# An antibody against the loops of a PRY1-like protein

A surface rich in polar side chains and exposed backbone poses a chemical problem: a binder must replace the hydrogen bonds that those groups make with water while also fitting their shape. This site on protein PRY1-like isoform X2, from Macrosiphini aphids, was such a surface, built largely from loops.

Target sequence: MALNDLSQNWANELAKRDVASHRPNNAYGENIYTIKSTEQVTELGIKAVNSWYNEIKYFDFQGSNDDMAASTKAFHFTQVIWKDSSELGVGASKSSKSGKLYVVCNYDPHGNIRSQFKDQVLQPSAGVP

Starting antibody Fv: VH: EVQLLESGGGLVQPGGSLRLSCAASGFTFSKWAMSWVRQAPGKGLEWVSAIEHKRGKTYYADSVKGRFTISRDNSKNTLYLQMNSLRDEDTAVYYCAKINFSSYSILPGDWGQGTLVTVSS VL: DIQMTQSPSSLSASVGDRVTITCQASQDISKGLNWYQQRPGKAPKLLIFEYNNLETGVPSRFSGSGSGTDFTFTISSLQPEDIATYYCQQGADYKYTFGQGTKLEIK

In silico complex, binder last:
């Protein structure tokens, strides 16, 4: 609930600025997705999760923690599936200037901690978003 | 505004103990990871310890592992560092820091004023 | 552990000069490099986070660049109040590390 409010407030700010950037001084993990589309907000969430999850193609489950932490192209994916990130906040907003849609997700606790990738990012056995 | 106020420093003999405290205000303490960083006189910054907010997991520099214990009391908005078996090389100003997270980095964003610990015979 | 090496360890420059400090990480840290200023007798202060983002209230003469293992901190026009020691810091984990520092003096 509070994490949804935080995410929504940032999404609103990004839409006002019309630029994707991370919240400064954040306590949480954060994924941001943007798209210029006429799609409905409900489909926007699915597209955001799919986009982040598709970064799985950049991730080597056989690598060391150091290898995994260096694969920053996969960091949206690794945050999505980070085992201990048990709370999620979601916000979405549309820029009146460009029509771009912004989706912001915040994760508590944050993931992508170098020493923890092998313990926290587990190979999928079923389709989990 | 974020405020961090360290206390508990002083003069102690080798082998002695001290407990440092850091009183926090201006933010929701329970939602933020916290850290101790030290600086020996005339030297650089050295990370000492960190504690996560949600799981309470703790991390220690090798030089202090087994001797120092980081803890927090969220009801008192206070971070602690229990220092046992103190050595001459532990002489430093000890800073309390609030940890920020960004996409690529865990970082001390806000710092206290520091408290001096002197270990001397 | 990721080791951070700063260069130079000290330097002296005149007001108005362009000052450059470099930092090298022992492992690839992508964009996760932060810069701090510590004035004499004061606590460190965050200036730049994630290699090139200025913290609120930090003058625009400060900037950062780089990625991977090699990073640069620049003061475009040195001011008298910039007398300080500057530190780089990586934070890929909670066990974060600092460079050894660069002491900056005004001639």
């Amino acid at each position: 609930m509070a994490l949804n409010d935080l995410s929504q407030n940032w999404a609103n700010e990004l839409a006002k600025r019309d630029v994707a950037s991370h919240r400064p001084n954040n306590a949480y993990g954060e994924n941001i997705y943007t798209i210029k589309s006429t799609e409905q907000v409900t489909e926007l969430g699915i597209k955001a999760v799919n986009s982040w999850y598709n970064e799985i193609k950049y991730f080597d489950f056989q690598g060391s923690n150091d290898d995994m932490a260096a694969s920053t192209k996969a960091f949206h994916f690794t945050q999505v599936i980070w085992k201990d990130s048990s709370e999620l906040g979601v916000g979405a907003s549309k820029s009146s200037k460009s029509g771009k849609l912004y989706v912001v997700c915040n994760y508590d606790p944050h993931g992508n901690i170098r020493s923890q990738f092998k313990d926290q990012v587990l190979q999928p056995s079923a389709g989990v978003p | 505004e974020v405020q961090l106020l360290e206390s508990g420093g002083g003069l102690v003999q080798p082998g002695g103990s001290l407990r440092l405290s850091c009183a926090a205000s201006g933010f929701t303490f329970s939602k933020w990871a916290m850290s101790w960083v030290r600086q020996a006189p005339g030297k650089g910054l050295e990370w000492v310890s960190a504690i996560e907010h949600k799981r309470g997991k703790t991390y220690y520099a090798d030089s202090v592992k087994g001797r120092f214990t980081i803890s927090r009391d969220n009801s008192k908005n206070t971070l602690y560092l229990q220092m046992n078996s103190l050595r001459d090389e532990d002489t430093a100003v000890y800073y309390c820091a609030k940890i920020n997270f960004s996409s690529y980095s865990i970082l001390p964003g806000d710092w206290g004023q520091g408290t001096l610990v002197t270990v001397s015979s | 552990d990721i080791q951070m090496t700063q260069s130079p360890s000290s330097l002296s420059a005149s007001v108005g000069d362009r000052v450059t400090i470099t930092c090298q990480a022992s492992q690839d840290i992508s964009k996760g490099l932060n810069w701090y200023q510590q004035r004499p007798g004061k606590a460190p202060k965050l200036l730049i986070f994630e290699y090139n983002n200025l913290e609120t209230g930090v003058p625009s003469r400060f900037s950062g660049s780089g990625s991977g293992t090699d990073f640069t901190f620049t003061i475009s026009s040195l001011q008298p109040e910039d007398i300080a020691t500057y530190y780089c810091q990586q934070g890929a984990d909670y066990k974060y590390t600092f460079g050894q520092g660069t002491k900056l003096e005004i001639k």

All structures and binding effects described here were computed, and only experiments could confirm them. Antibody residues carry H: or L: for the heavy or light chain, numbered sequentially along each, while unprefixed residues belong to the target. Each candidate was built on and compared with the template, the best design so far.

## CDR-H2 and the other binding loops

The first candidate changed E to H at position H:52, and predicted affinity held level. The glutamate had only grazed I113 and Q116, whereas histidine rested against P109. Packing also shifted elsewhere, with no net benefit, and the starting design remained the template.

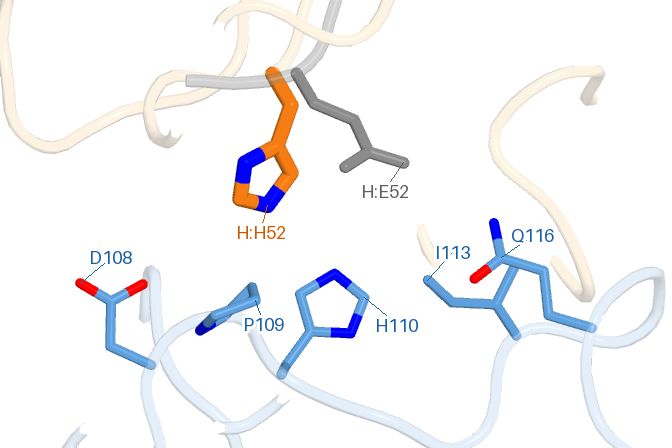
E to H at H:52 near P109, I113 and Q116, with the old side chain gray, the new one orange and target residues blue. Throughout, dashed lines are the polar contacts of just the one model drawn; the text goes by what most predictions agree on, which may be fewer bonds.

Changing I to L at position H:106, in CDR-H3, was neither favored nor disfavored by the calculation. Both isomers lay against H110, suggesting that this contact tolerated either branching pattern. Isoleucine stayed.

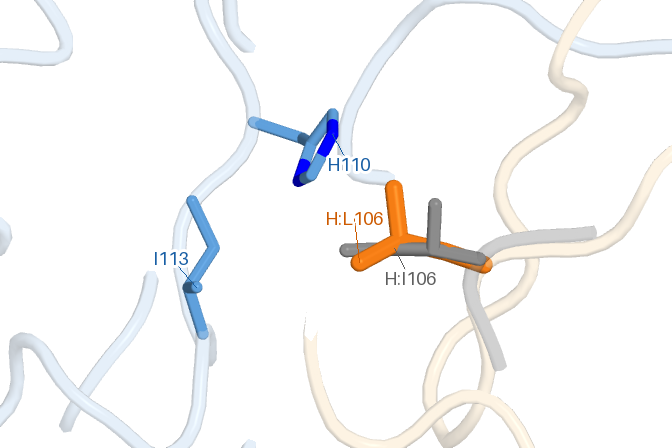
I to L at H:106, beside target H110 and I113.

Pairing K to R at position H:57 with S to V at position L:30 left predicted binding about the same. Where lysine had brushed Q116, arginine hydrogen-bonded to it and formed a salt bridge with D84, while valine preserved serine's contact with T72. The new polar bonds may only have repaid the cost of shedding water. Neither mutation was kept.

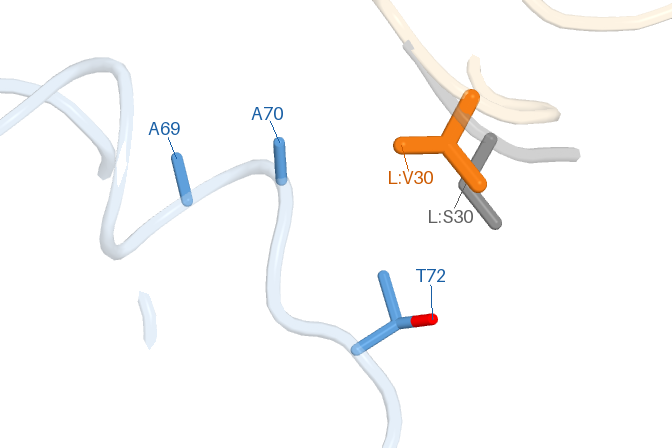
S to V at L:30, with target A69, A70 and T72.

## The light chain along I113 to S115

Replacing D with Y at position L:93 was predicted to weaken binding greatly. This CDR-L3 aspartate had contacted I113 and hydrogen-bonded to both the backbone and side chain of S115. The mutant could not be placed reliably on the target and was discarded. A bulky ring plausibly could not reproduce the bonds of a short carboxylate.

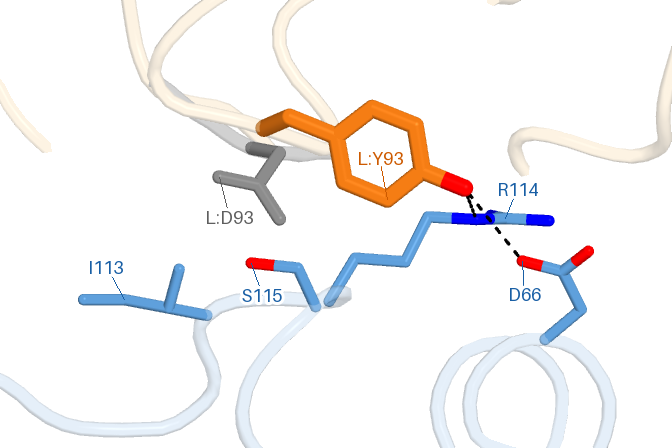
D to Y at L:93, with target D66, I113, R114 and S115.

The next candidate combined D to G at position L:28 with D to N at position L:93 and was strongly disfavored by the calculation. In the template, the backbone of L:D28 bonded to R114 and L:D93 held S115; the mutant gave no dependable bound arrangement and was dropped. A second setback involving L:93 suggested a need for aspartate, although a loop loosened by glycine could also have been responsible.

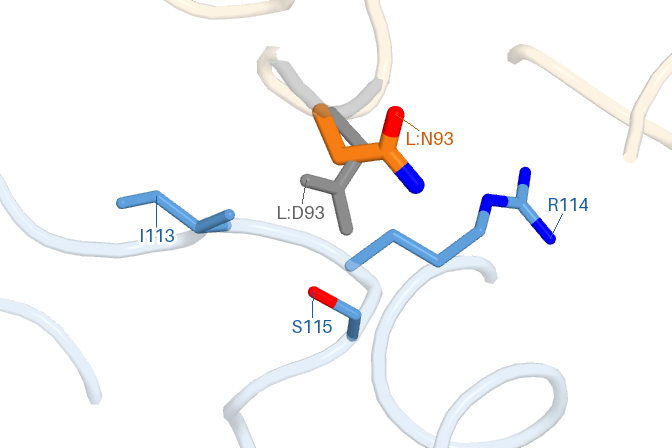
D to N at L:93, with target I113, R114 and S115.

## The heavy chain at D84 and along H22 to E30

Mutating R to G at position H:55 made little difference to predicted affinity. The arginine's salt bridge to D84 vanished, but H:K57 formed one instead, which may have compensated. The template was unchanged.

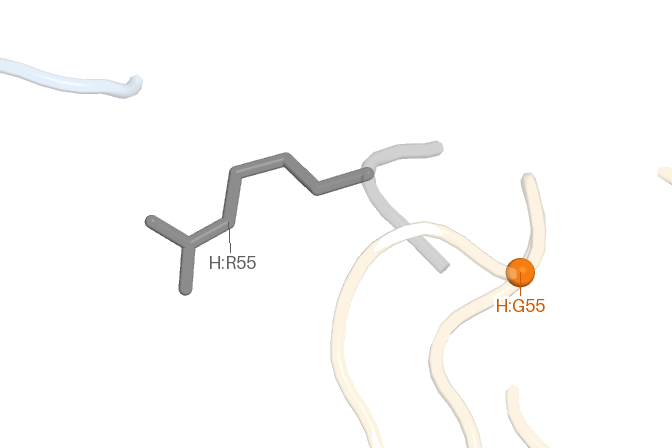
R to G at H:55, with the old binder overlaid on the new pose and no target residue near enough to draw.

With N to Y at position H:100 and D to E at position L:28, the complex was predicted to be about as stable as before. Tyrosine still touched N25 but lacked asparagine's hydrogen bond, and glutamate contacted A70 in place of the backbone bond to R114. Those bonds seemed replaceable in this combination, which was not retained.

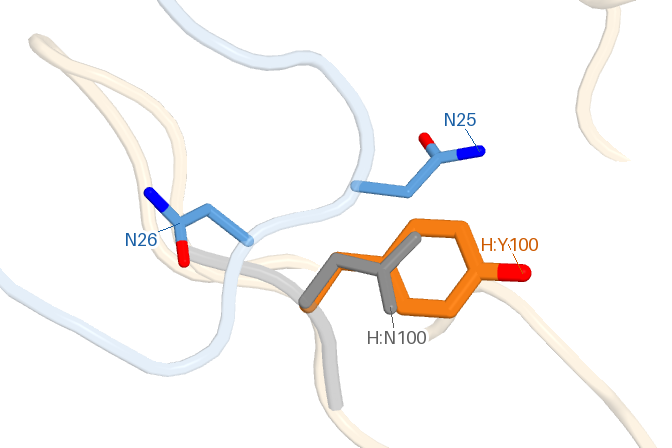
N to Y at H:100, next to target N25 and N26.

Changing S to G at position H:103 increased predicted affinity. Serine had packed against H22 and hydrogen-bonded to it, whereas glycine scarcely reached it. Meanwhile H:S102 gained a bond to the N25 backbone, and H:Y104 lost its packing against T72. Glycine permits backbone angles that other residues resist, so it may have let CDR-H3 settle more comfortably. This candidate became the template.

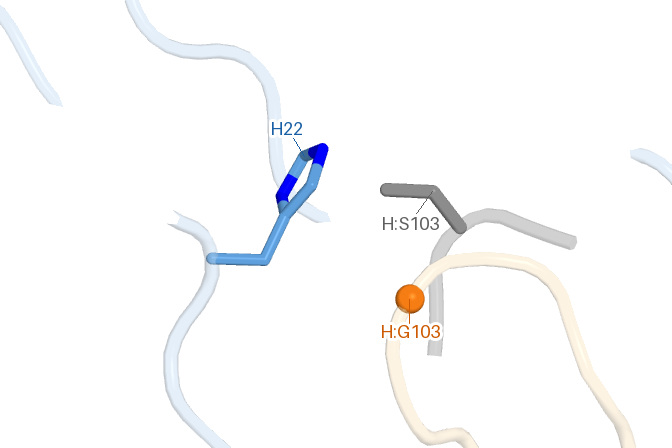
S to G at H:103, beside target H22.

Together, K to I at position H:31 and F to L at position H:101 were predicted to stabilize the complex. Isoleucine, like lysine, only skimmed A27 and Y28. Leucine kept the main-chain hydrogen bond with N26 and the contact with H110, but leaned on N26 and Y28 instead of G29. H:Y104 gained packing against G29 and E30 and a bond to the E30 backbone, although the bonds from H:S102 to N25 and H:E52 to Q116 disappeared, as did H:R55's packing against D84.

The smaller leucine may have made room for the tyrosine, but neither mutation was tested alone. Both entered the template.

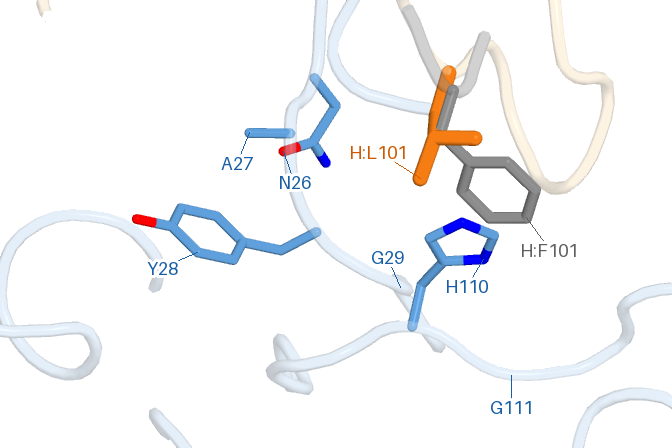
F to L at H:101, among target N26, Y28, G29 and H110.

Substituting Y for S at position H:102 was neutral in the calculation. Serine had no lasting target contact in this template, while tyrosine reached P24. Aromatic rings often pair well with proline, but this contact brought no evident advantage, and serine stayed.

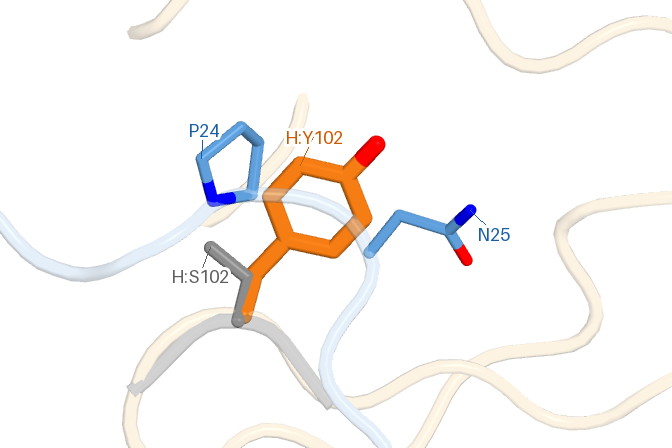
S to Y at H:102, near target P24 and N25.

## Around N25, P109 and the H110 to S115 loop

Predicted affinity hardly moved with E to Q at position L:55, in CDR-L2. Glutamate had lain at the fringe of N25, and glutamine made no persistent contact, so the charge probably mattered little. The mutation was set aside.

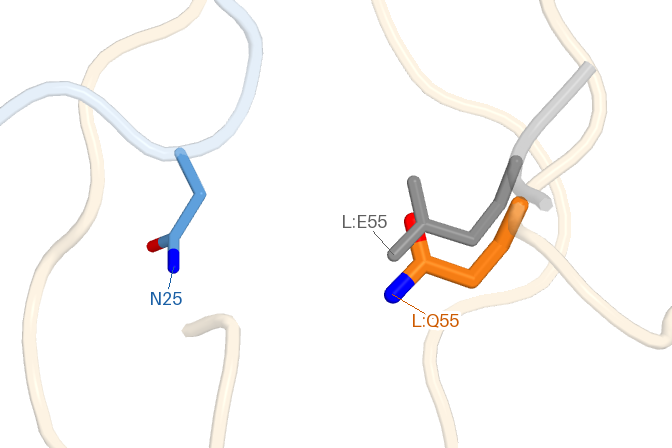
E to Q at L:55, with target N25.

A candidate carrying R to H at position H:55 and I to A at position L:29 roughly matched the template in predicted binding. Histidine traded a marginal contact with D84 for packing against P109, and alanine lost a faint contact with R114. H:I31 settled against A27 and Y28 as H:L101 eased off N26 and Y28. These shifts may have cancelled out, and the pair was not adopted.

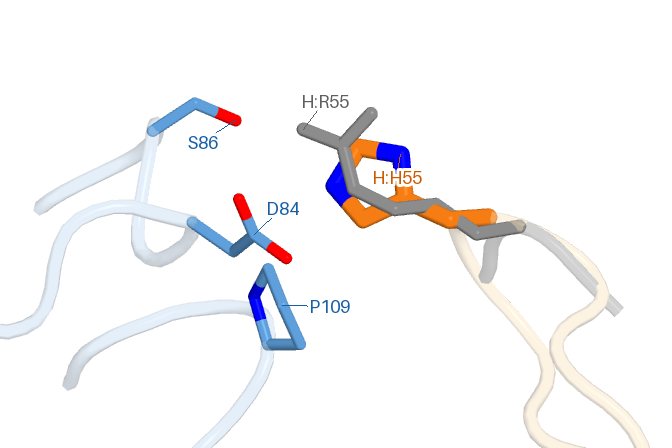
R to H at H:55, with target D84, S86 and P109.

Combining W to Q at position H:32 with R to N at position H:55 was predicted neither to strengthen nor to weaken binding. Tryptophan had covered N25, N26 and A27, while glutamine merely grazed A27, which H:L101 now contacted. Position H:55 exchanged a glancing contact with D84 for one with P109. The contacts did not explain why losing so large a ring cost so little. The template stood.

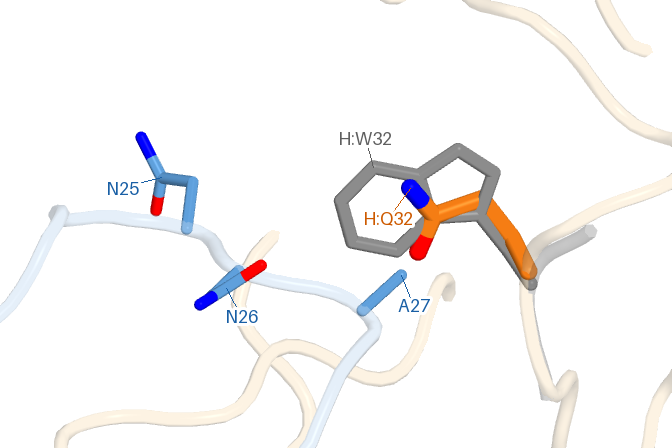
W to Q at H:32, facing target N25, N26 and A27.

Changing Y to D at position L:94 sharply decreased predicted affinity. Tyrosine had hydrogen-bonded to H110 and packed against it and I113. Aspartate kept I113 and bonded to S115 but lost H110. In addition, L:A92 lost its packing and main-chain bond with R114, and L:D93 its bond to the S115 backbone. The ring probably helped align CDR-L3 with the target loop, and tyrosine was retained.

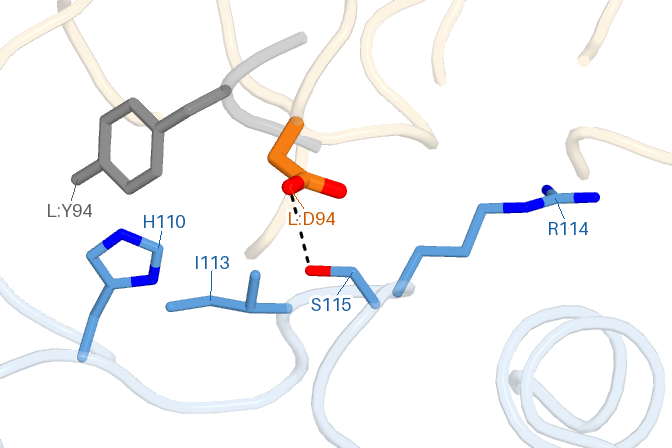
Y to D at L:94, with target H110, I113, R114 and S115.

## The interface as a whole

The best design carried S to G at H:103, K to I at H:31 and F to L at H:101, and the calculation strongly favored it over the start.

Final sequence: VH: EVQLLESGGGLVQPGGSLRLSCAASGFTFSIWAMSWVRQAPGKGLEWVSAIEHKRGKTYYADSVKGRFTISRDNSKNTLYLQMNSLRDEDTAVYYCAKINLSGYSILPGDWGQGTLVTVSS VL: DIQMTQSPSSLSASVGDRVTITCQASQDISKGLNWYQQRPGKAPKLLIFEYNNLETGVPSRFSGSGSGTDFTFTISSLQPEDIATYYCQQGADYKYTFGQGTKLEIK

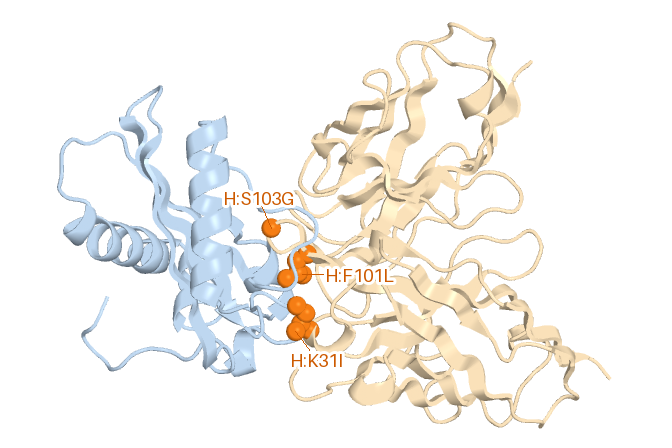
The final complex, with the target pale blue, the binder pale orange and side chains that differ from the start as orange spheres.

The predictions favored a CDR-L3 fitted closely to the target's H110 to S115 loop: tyrosine at L:94 against H110 and I113, a short carboxylate at L:93 for S115, and the L:92 backbone paired with R114. In CDR-H3 they favored glycine at H:103 and, in company with H:I31, an aliphatic leucine at H:101 whose backbone bonded to N26. The ring of H:Y104 then lay among G29, E30, F75, Q79 and N112, and that residue hydrogen-bonded to E30, N31 and Q79. Either isoleucine or leucine suited H:106.

Position H:55 tolerated varied side chains, and added contacts at D84, P109 or P24 brought no predicted gain. The changes to avoid, by these calculations, were replacing the L:94 ring with a small acid and giving up the L:93 aspartate, whether for a bulky ring or for asparagine alongside glycine at L:28.